Recognition of a Cystobacter PqqD family protein by an antibody Fv

A tryptophan on a β-strand, touched by loops from both antibody chains, is the landmark of this site on a PqqD family protein from Cystobacter. Around it lie neighbouring strands and a group of helices. The structures and binding effects described here are a prediction model's estimates, and none has been measured.

Target sequence: MSSQWRYTKTPDLRLRPLKEHGYLLVFTPSRPRLHWLNLNAWLIFELCDGKTEEQLRQAYVAAVSRKLSPEEAWSQLQAGLAQLERIDVVRKSEAKEVYI

Starting Fv: VH: QVQLQESGGGLVNLGGSMTLSCVASGFDFDFYEMSWVRQTPEKTLELVAAISHDGSSTYYPDTLKGRVTISRDNAKKTLYLQMSSLNFEDTALYYCARLGLVDPFMDYWGQGTTVTVSS VL: DIELTQSPPSLPVSLGDQVSISCRSSQSHPLLDLLNLLHWYLQKPGQSPKLVIYKASNRASGVPDRFSGSGSGTDFTLKISRVAAEDLGLYFCSQKLLYTYTFGSGTKLEIK

Computed backbone of the complex, before any changes:
């Protein structure tokens, strides 16, 4: 949607890496649900530290640049952000205008 | 776009061996758990093998253990299935499948490669 | 290993019918209730399987709202409220528990 969104991690998540399978288990206490994030989702989750969507795009494209074109990377990032938000693992908020 | 292309099927003698390959494109292959699933002539789906993103963990159904090996070459974006001691029950269409991003389901499947075991 | 039993194995229908397909897991596990990793696939003739419902009750992208899923524990149901021609084919449930991935026995939805 808008490049004005900022993405942060949902507070109070409980995390357990399953390194041998390349998954991160995430418990969302407010819904109580347990979710598996694969390495791609995990990378996107880690990048959600208050970045705007454009900052996330640049960071993710750089992180996968040896393996994916920028267009492929953008598509994967958008899908990942949508899924992580849907399960309340990340949250987005509208970015303020530049002068604020 | 995600693509999975299986190859290596064909006619094989009873008791023989063969290797199937699956070439992946359009995604970062080494982020994803991969699997082989076969469909019998009766249309039953069976997991044949699964492999972690880096190849360090594998899973096989009890009925196939000891004669099937899954492996991957992440540099070549290729998944492999080695089968030995083939019997008539191994006749099937073999699919390569990717397990998805969150709460995995098999979100992309190839077209499959057919293995036919004959005497 | 988990076994998934589907019923009925064949379901002859008329277009416009409401139908239900059942999937029963041989095991109940506390993590399965929390993870809810039961999925439904449709395989149309000559095609590979495609996701219809994930995590028991969530429609996949592009799946019409006449599809719904429900269930918990060991008993799960896929319902189609008004069967269309494009809904015909083989339906499979599947379940993942950590290292295992099991497919149901299959249900063929076909015209009477």
């Amino acid at each position: 949607m808008s490049s004005q969104w900022r993405y942060t991690k949902t507070p109070d998540l409980r995390l357990r890496p399953l390194k041998e399978h390349g998954y991160l288990l995430v418990f969302t206490p407010s819904r109580p649900r347990l979710h598996w994030l694969n390495l791609n989702a995990w990378l996107i989750f880690e990048l959600c530290d208050g970045k705007t969507e454009e900052q996330l795009r640049q960071a993710y494209v750089a992180a996968v640049s040896r393996k994916l074109s920028p267009e492929e990377a953008w598509s994967q990032l958008q899908a990942g952000l949508a899924q992580l938000e849907r399960i309340d693992v990340v949250r987005k908020s509208e970015a303020k205008e530049v002068y604020i | 776009q995600v693509q999975l292309q299986e190859s290596g099927g064909g006619l094989v003698n009873l008791g023989g061996s063969m290797t199937l390959s699956c070439v992946a494109s359009g995604f970062d292959f080494d982020f994803y758990e991969m699997s082989w699933v076969r469909q019998t002539p009766e249309k039953t789906l069976e997991l044949v093998a699964a492999i972690s993103h880096d190849g360090s963990s594998t899973y096989y159904p009890d009925t196939l253990k000891g004669r099937v090996t899954i492996s991957r070459d992440n540099a070549k974006k290729t998944l492999y299935l080695q089968m030995s001691s083939l019997n008539f029950e191994d006749t099937a269409l073999y699919y390569c499948a990717r397990l998805g991003l969150v709460d995995p389901f098999m979100d992309y499947w190839g077209q499959g490669t057919t293995v036919t075991v004959s005497s | 290993d988990i076994e998934l039993t589907q019923s009925p194995p064949s379901l002859p229908v008329s277009l416009g019918d409401q139908v239900s397909i059942s999937c029963r897991s041989s095991q109940s596990h506390p993590l399965l209730d929390l993870l809810n990793l039961l999925h439904w696939y449709l395989q149309k003739p000559g095609q590979s399987p495609k996701l219809v419902i994930y995590k028991a009750s969530n429609r996949a992208s592009g799946v019409p709202d006449r599809f719904s899923g429900s269930g918990s524990g060991t008993d799960f149901t896929l319902k189609i409220s008004r069967v269309a021609a494009e809904d015909l084919g083989l339906y499979f449930c599947s379940q993942k528990l950590l290292y295992t991935y099991t497919f149901g026995s299959g249900t063929k939805l076909e015209i009477k």

Numbering is sequential along each chain and follows no antibody scheme. Binder residues are marked VH or VL, and unmarked residues belong to the target.

At the outset, CDR-H3 makes backbone hydrogen bonds with the tryptophan, W36, and with N38. CDR-H1 reaches across the helical surface from N40 to the loop residue K67, while CDR-H2 lies beside E20 and G22. Each mutant is made from the working design, the best so far, and compared with it.

The interface after VH Y32S and VH H53Y is predicted to be far less stable. In CDR-H1, VH Y32 lies against N40 and hydrogen-bonds to it, whereas the short serine scarcely reaches it. The new tyrosine in CDR-H2 keeps the histidine's contacts with G22 and L39. Lost contact with N40 is the likelier cause, although the substitutions are not tested separately.

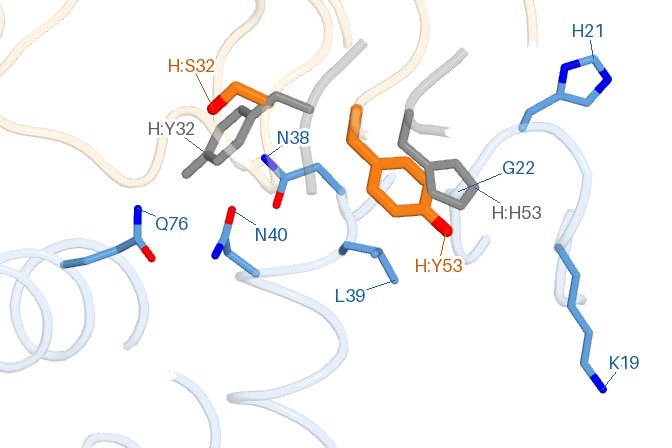
VH H53Y and VH Y32S near G22, L39 and N40, with old side chains gray, new ones orange and target residues blue. The close-ups each come from a single predicted structure, whose polar contacts are dashed; the description keeps to bonds found in a majority of the models.

Relative to the working design, VH F31Y with VH D103Y greatly weakens the modelled association. VH F31 rests on a largely nonpolar patch formed by L39, N40, L43 and V64, and VH D103 in CDR-H3 hydrogen-bonds to H35 and the W36 backbone. An added hydroxyl may suit the patch poorly, and a bulky ring is unlikely to reproduce the aspartate's bonds. The mutant cannot be placed reliably, so these inferences rest on the old contacts.

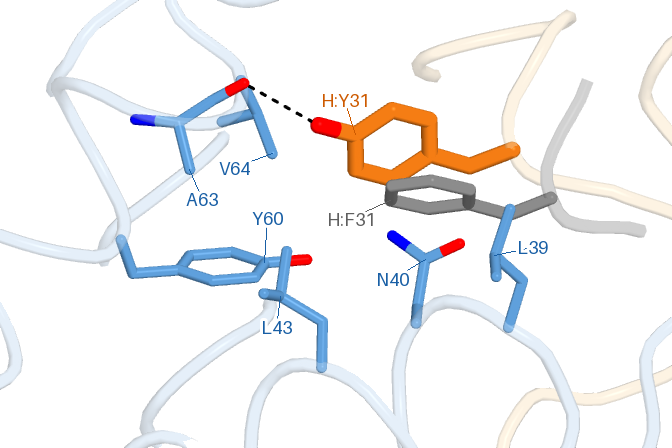
VH F31Y among L39, N40, L43 and V64.

For VH S57T with VH V102T, the model expects binding to fall sharply. VH S57 in CDR-H2 only grazes E20 and H21, and VH V102 in CDR-H3 sits loosely beside W36, A41, L84 and I87. Threonine has valine's shape but brings a hydroxyl into these nonpolar surroundings, which may be costly. No dependable pose emerges, and such light contacts hardly explain so large a loss.

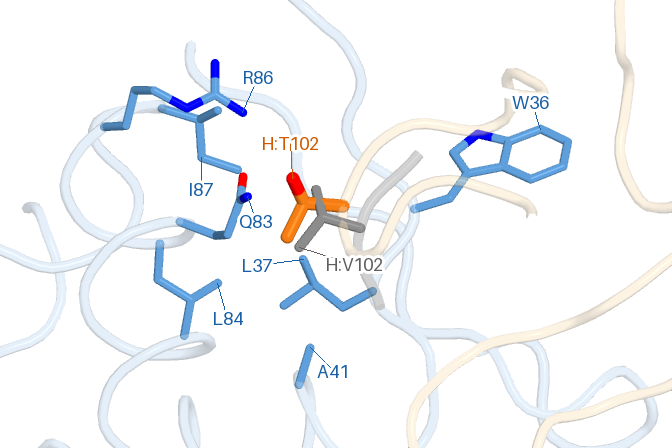
VH V102T beside W36, L37, L84 and I87.

VH D30E with VH G100D appears to impair predicted binding severely. VH D30 in CDR-H1 forms a salt bridge with K67, and the backbone of VH G100 in CDR-H3 hydrogen-bonds to N38. Glutamate keeps the charge at a longer reach, while replacing glycine adds a side chain and restricts the backbone close to the target. The latter seems more disruptive, but the mutant's placement is too uncertain to tell.

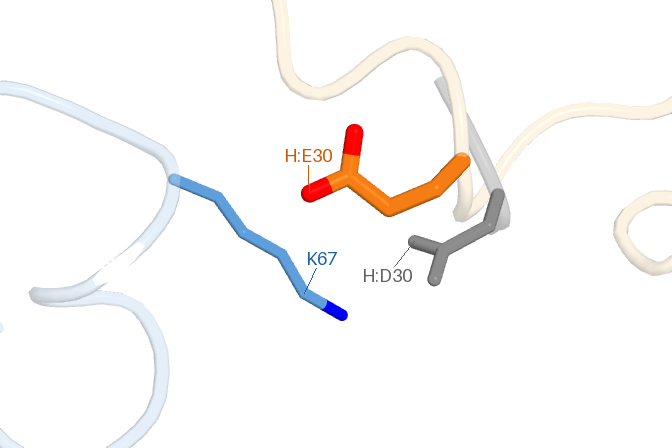
VH D30E beside K67, with the mutant laid onto the working design's pose.

After VH E33R and VH L101F, the computed interface is much less stable. VH E33 in CDR-H1 hydrogen-bonds to Y23, and arginine is both longer and opposite in charge. VH L101 in CDR-H3 pairs its backbone with N38 and sets its side chain against N40, A41 and Q83; phenylalanine is also nonpolar, but larger. Without a trustworthy structure, this mutant alone cannot show which substitution is responsible.

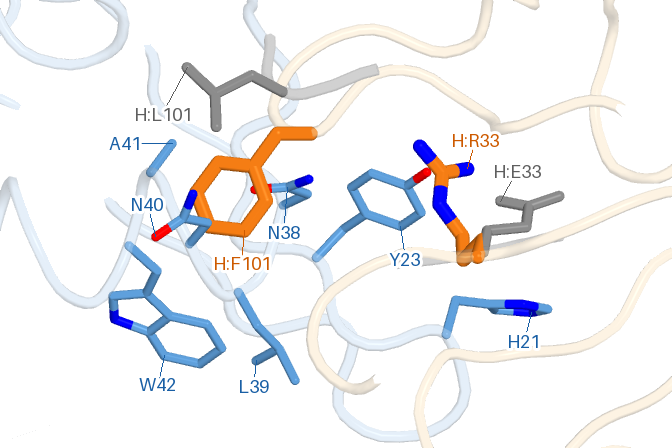
VH L101F and VH E33R, overlaid on the working design's pose near Y23, N38, N40 and A41.

Compared with the working design, VH D30G with VH D103E is predicted to associate far more weakly. Glycine cannot form the salt bridge to K67. Glutamate moves the carboxylate of VH D103 outward by a methylene group, which could spoil its hydrogen bonds to H35 and W36. The new contacts remain unresolved, but conserving a charge does not necessarily conserve its geometry.

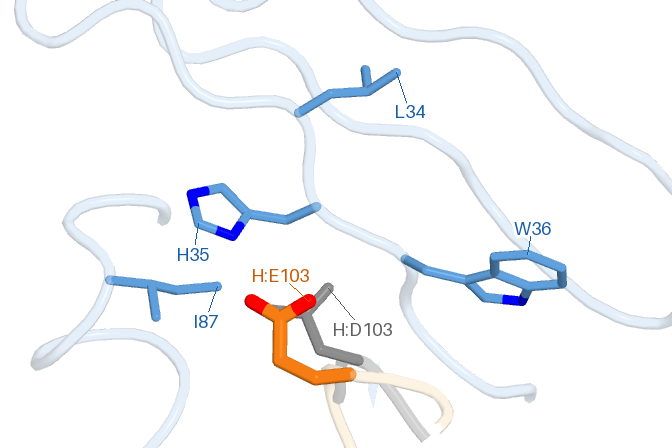
VH D103E beside L34, H35 and W36.

With VH S56Q and VH L101D, the model expects a steep fall in binding. VH S56 in CDR-H2 hydrogen-bonds to the E20 backbone, a distance glutamine may overshoot. Aspartate puts a charge where VH L101 lies against the helices, and stripping water from a carboxylate is expensive. Either could contribute, and the model settles on no clear arrangement.

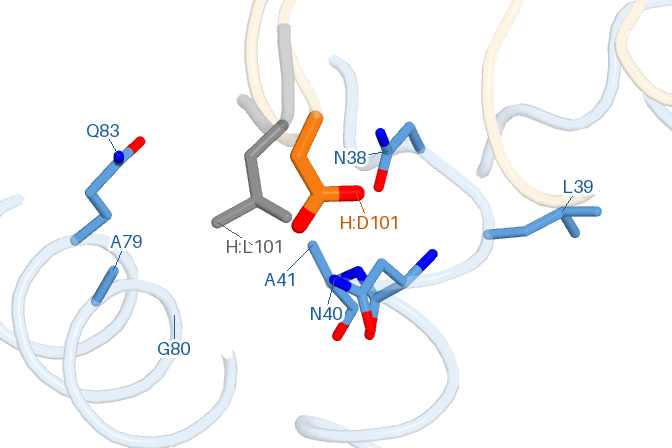
VH L101D, superimposed on the working design's pose among N38, N40, A41 and Q83.

VH L101A with VH D103L appears, in the model, to impair binding greatly. Alanine removes most of the side chain that meets N40, A41 and Q83. Leucine is near aspartate in size, but its side chain cannot hydrogen-bond to H35 or W36. Two footholds of CDR-H3 are probably weakened together, though no reliable pose confirms it.

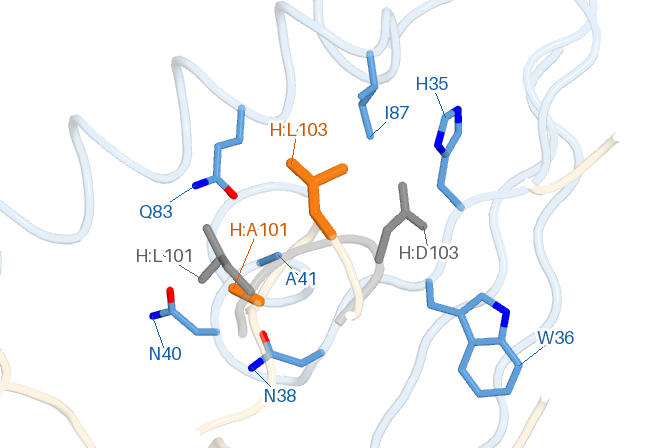
VH L101A and VH D103L near H35, W36, A41 and Q83.

The interface after VH F31M and VH L101K is expected to be far less stable. Methionine replaces the rigid ring on L39, L43 and V64 with a flexible chain, and lysine brings a positive charge toward A41. The mutant's position is uncertain, but both charges tried at VH 101 now accompany large losses, consistent with a preference for nonpolar side chains.

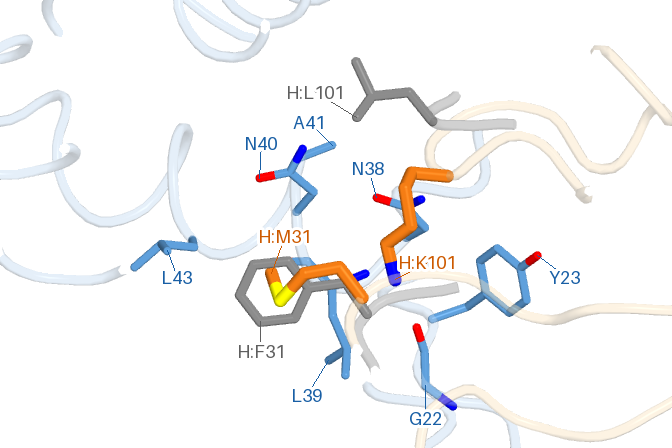
VH L101K and VH F31M, laid onto the working design's pose near L39, N40, A41 and L43.

Against the working design, VH E33Q with VH V102T weakens the computed association greatly. Glutamine could in principle still hydrogen-bond to Y23, though without glutamate's charge, and threonine again puts a hydroxyl near L84 and I87. No convincing complex results. Suspicion falls on VH V102T because it recurs, but it is never tested alone.

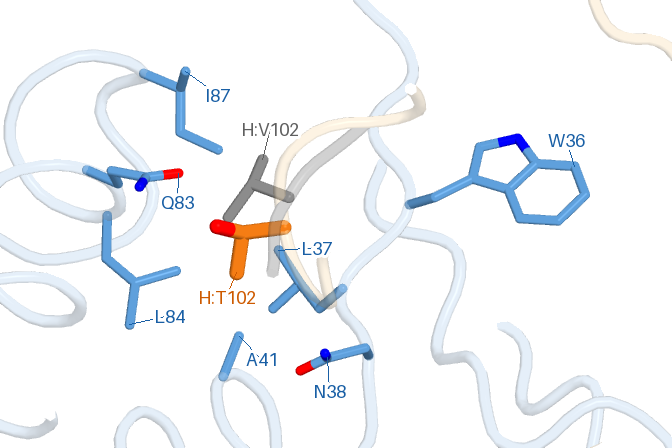
VH V102T, overlaid on the working design's pose beside W36, L37, L84 and I87.

For VH F27N with VL L98M, the model expects binding to drop steeply. VH F27 in CDR-H1 only brushes L68 and Q76, whereas asparagine lies against K67 and hydrogen-bonds to its backbone. Nearby, however, VH Y32 loses its bond to N40, and VH F31 leaves L43. In CDR-L3, methionine gives up most of the leucine's contact with W36. The phenylalanine may help shape CDR-H1 despite touching little of the target.

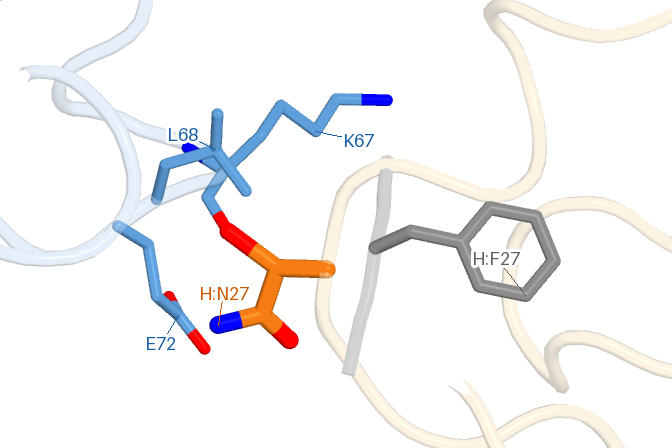
VH F27N near K67, L68 and E72, with the old binder laid onto the new pose.

VH F27Q with VH D30Y appears to impair predicted binding, though less drastically. Glutamine reaches E72 and hydrogen-bonds to S75, while tyrosine exchanges the K67 salt bridge for packing against K67 and L68. Again VH Y32 loses its bond to N40 and VH F31 its contact with L43, supporting a structural role for VH F27. The starting Fv remains the working design.

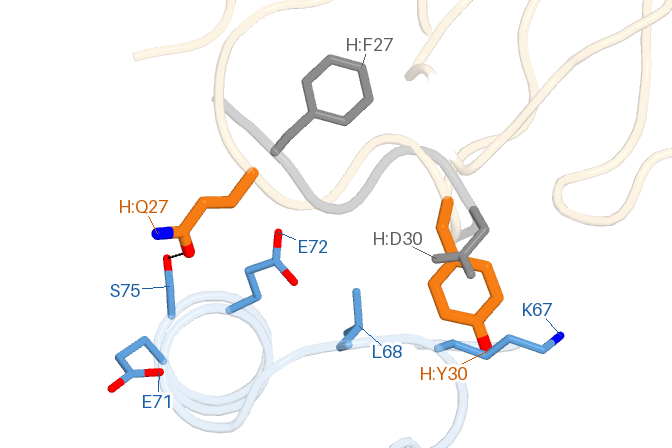
VH D30Y and VH F27Q near K67, L68, E72 and S75, with the old binder laid onto the new pose.

The interface after VH L101F and VH P104L is predicted to be more stable. VH F101 keeps the backbone bond to N38 and the contacts with N40, A41 and Q83, and its ring extends to I44, G80 and L84. It seems to fill space between the helices that leucine leaves empty. VH L104 takes over the proline's contacts with Y23 and W36, although VL L35 and VL L98 withdraw from W36. The contacts point to the ring, without excluding a contribution from VH L104. They also suggest that the earlier loss with VH L101F owes more to its partner, VH E33R. Both substitutions enter the working design.

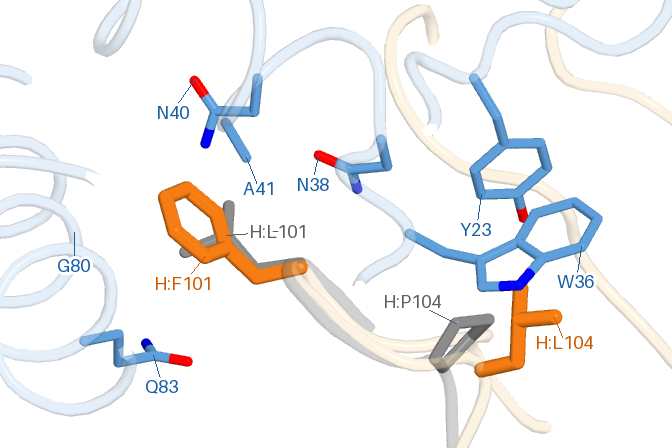
VH L101F and VH P104L among Y23, W36, A41, G80 and Q83.

Relative to this working design, VH D28L with VH S52N strengthens the modelled association. VH D28 in CDR-H1, initially salt-bridged to K67, by now merely rests against it. Leucine touches V64, K67 and L68, where the nonpolar side chains and the lysine's hydrocarbon stem plausibly suit it better. In CDR-H2, VH N52 hydrogen-bonds to the E20 backbone, where serine has no steady contact. These gains apparently outweigh the loss of VH F31's contacts with L43 and V64 and of the bond from framework residue VH K77 to K67. Both substitutions are carried forward.

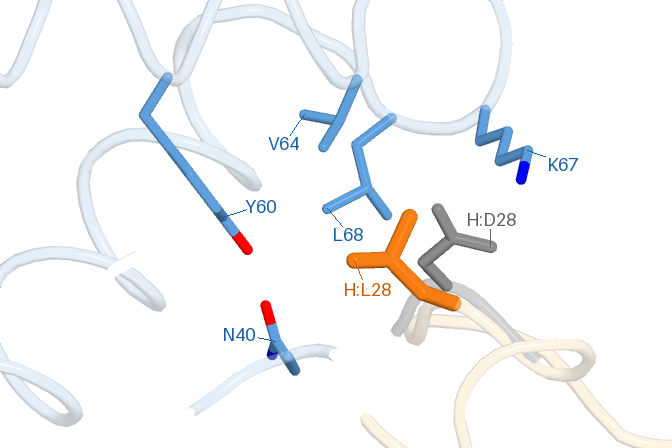
VH D28L beside V64, K67 and L68.

For VH L28I with VL Y99F, the model expects binding to hold about level. Isoleucine covers V64, K67 and L68 as leucine does, so the patch seems tolerant of either branching pattern. VL Y99 in CDR-L3 now leans on H21 without its original hydrogen bond, and phenylalanine preserves that contact. Neither substitution is adopted.

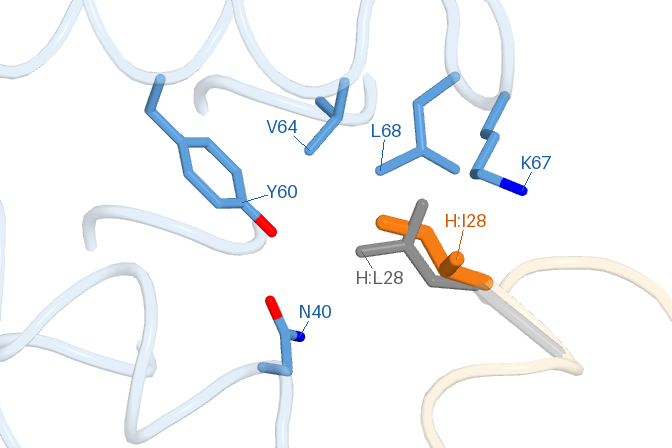
VH L28I beside V64, K67 and L68.

VL L37M with VL Y54L appears to have little effect on predicted binding. Methionine in CDR-L1 settles against W36, which leucine only skims, while the framework substitution removes the tyrosine's faint contact with R86 and I87. VL K55 also gains a hydrogen bond to H35. These peripheral changes may cancel or may each matter little, and the working design stays as it is.

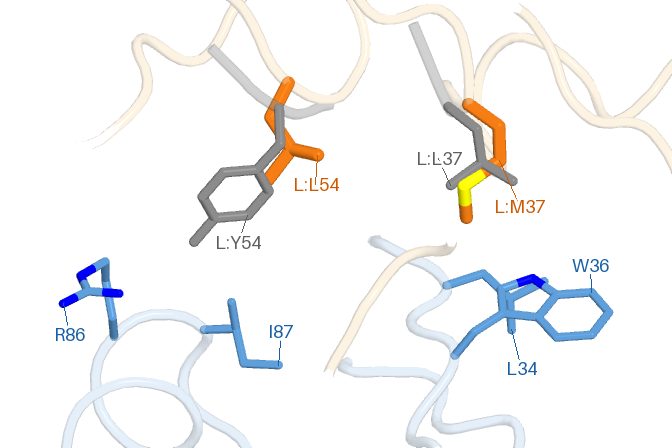
VL L37M and VL Y54L near L34, W36, R86 and I87.

The best design overall carries VH D28L, VH S52N, VH L101F and VH P104L, with VL unchanged. Its interface is modelled with confidence, and it is predicted to bind far better than the starting Fv.

Final Fv: VH: QVQLQESGGGLVNLGGSMTLSCVASGFLFDFYEMSWVRQTPEKTLELVAAINHDGSSTYYPDTLKGRVTISRDNAKKTLYLQMSSLNFEDTALYYCARLGFVDLFMDYWGQGTTVTVSS VL: DIELTQSPPSLPVSLGDQVSISCRSSQSHPLLDLLNLLHWYLQKPGQSPKLVIYKASNRASGVPDRFSGSGSGTDFTLKISRVAAEDLGLYFCSQKLLYTYTFGSGTKLEIK

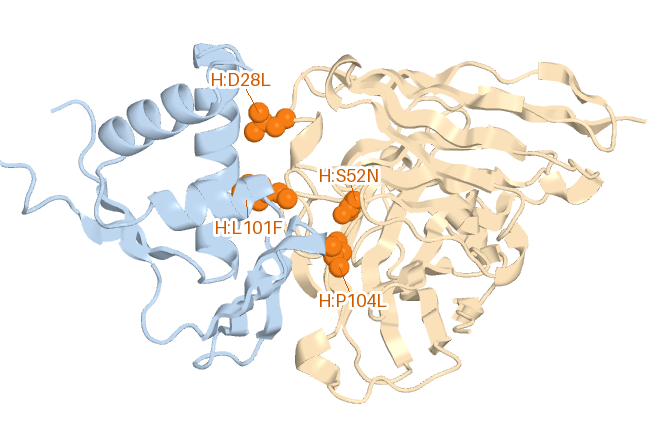
The final complex, with the target pale blue, the binder pale orange and the side chains that differ from the start as orange spheres.

The predictions favor a binder whose CDR-H3 pairs its backbone with W36 and N38 and fills the adjoining surfaces with nonpolar side chains. That means phenylalanine at VH 101 between the helices, valine at VH 102 against L37 and I87, and leucine at VH 104 on Y23 and W36. Aspartate at VH 103 supplies the polar anchor to H35 and the W36 backbone. Around this core, they favor leucine or isoleucine at VH 28, the original aromatic rings at VH 31 and VH 32 around N40, acidic residues at VH 30 and VH 33 for K67 and Y23, and asparagine at VH 52 for the E20 backbone.

Because every mutant combines substitutions, the cautions are inferences. The predictions argue against a charged or very small residue at VH 101, added polarity at VH 102, and replacement of VH D103, VH E33, VH G100 or VH F27. The rim positions VL 37, VL 54 and VL 99 look more forgiving, but new contacts at the edge do not appear to repay a disturbed fit around N40.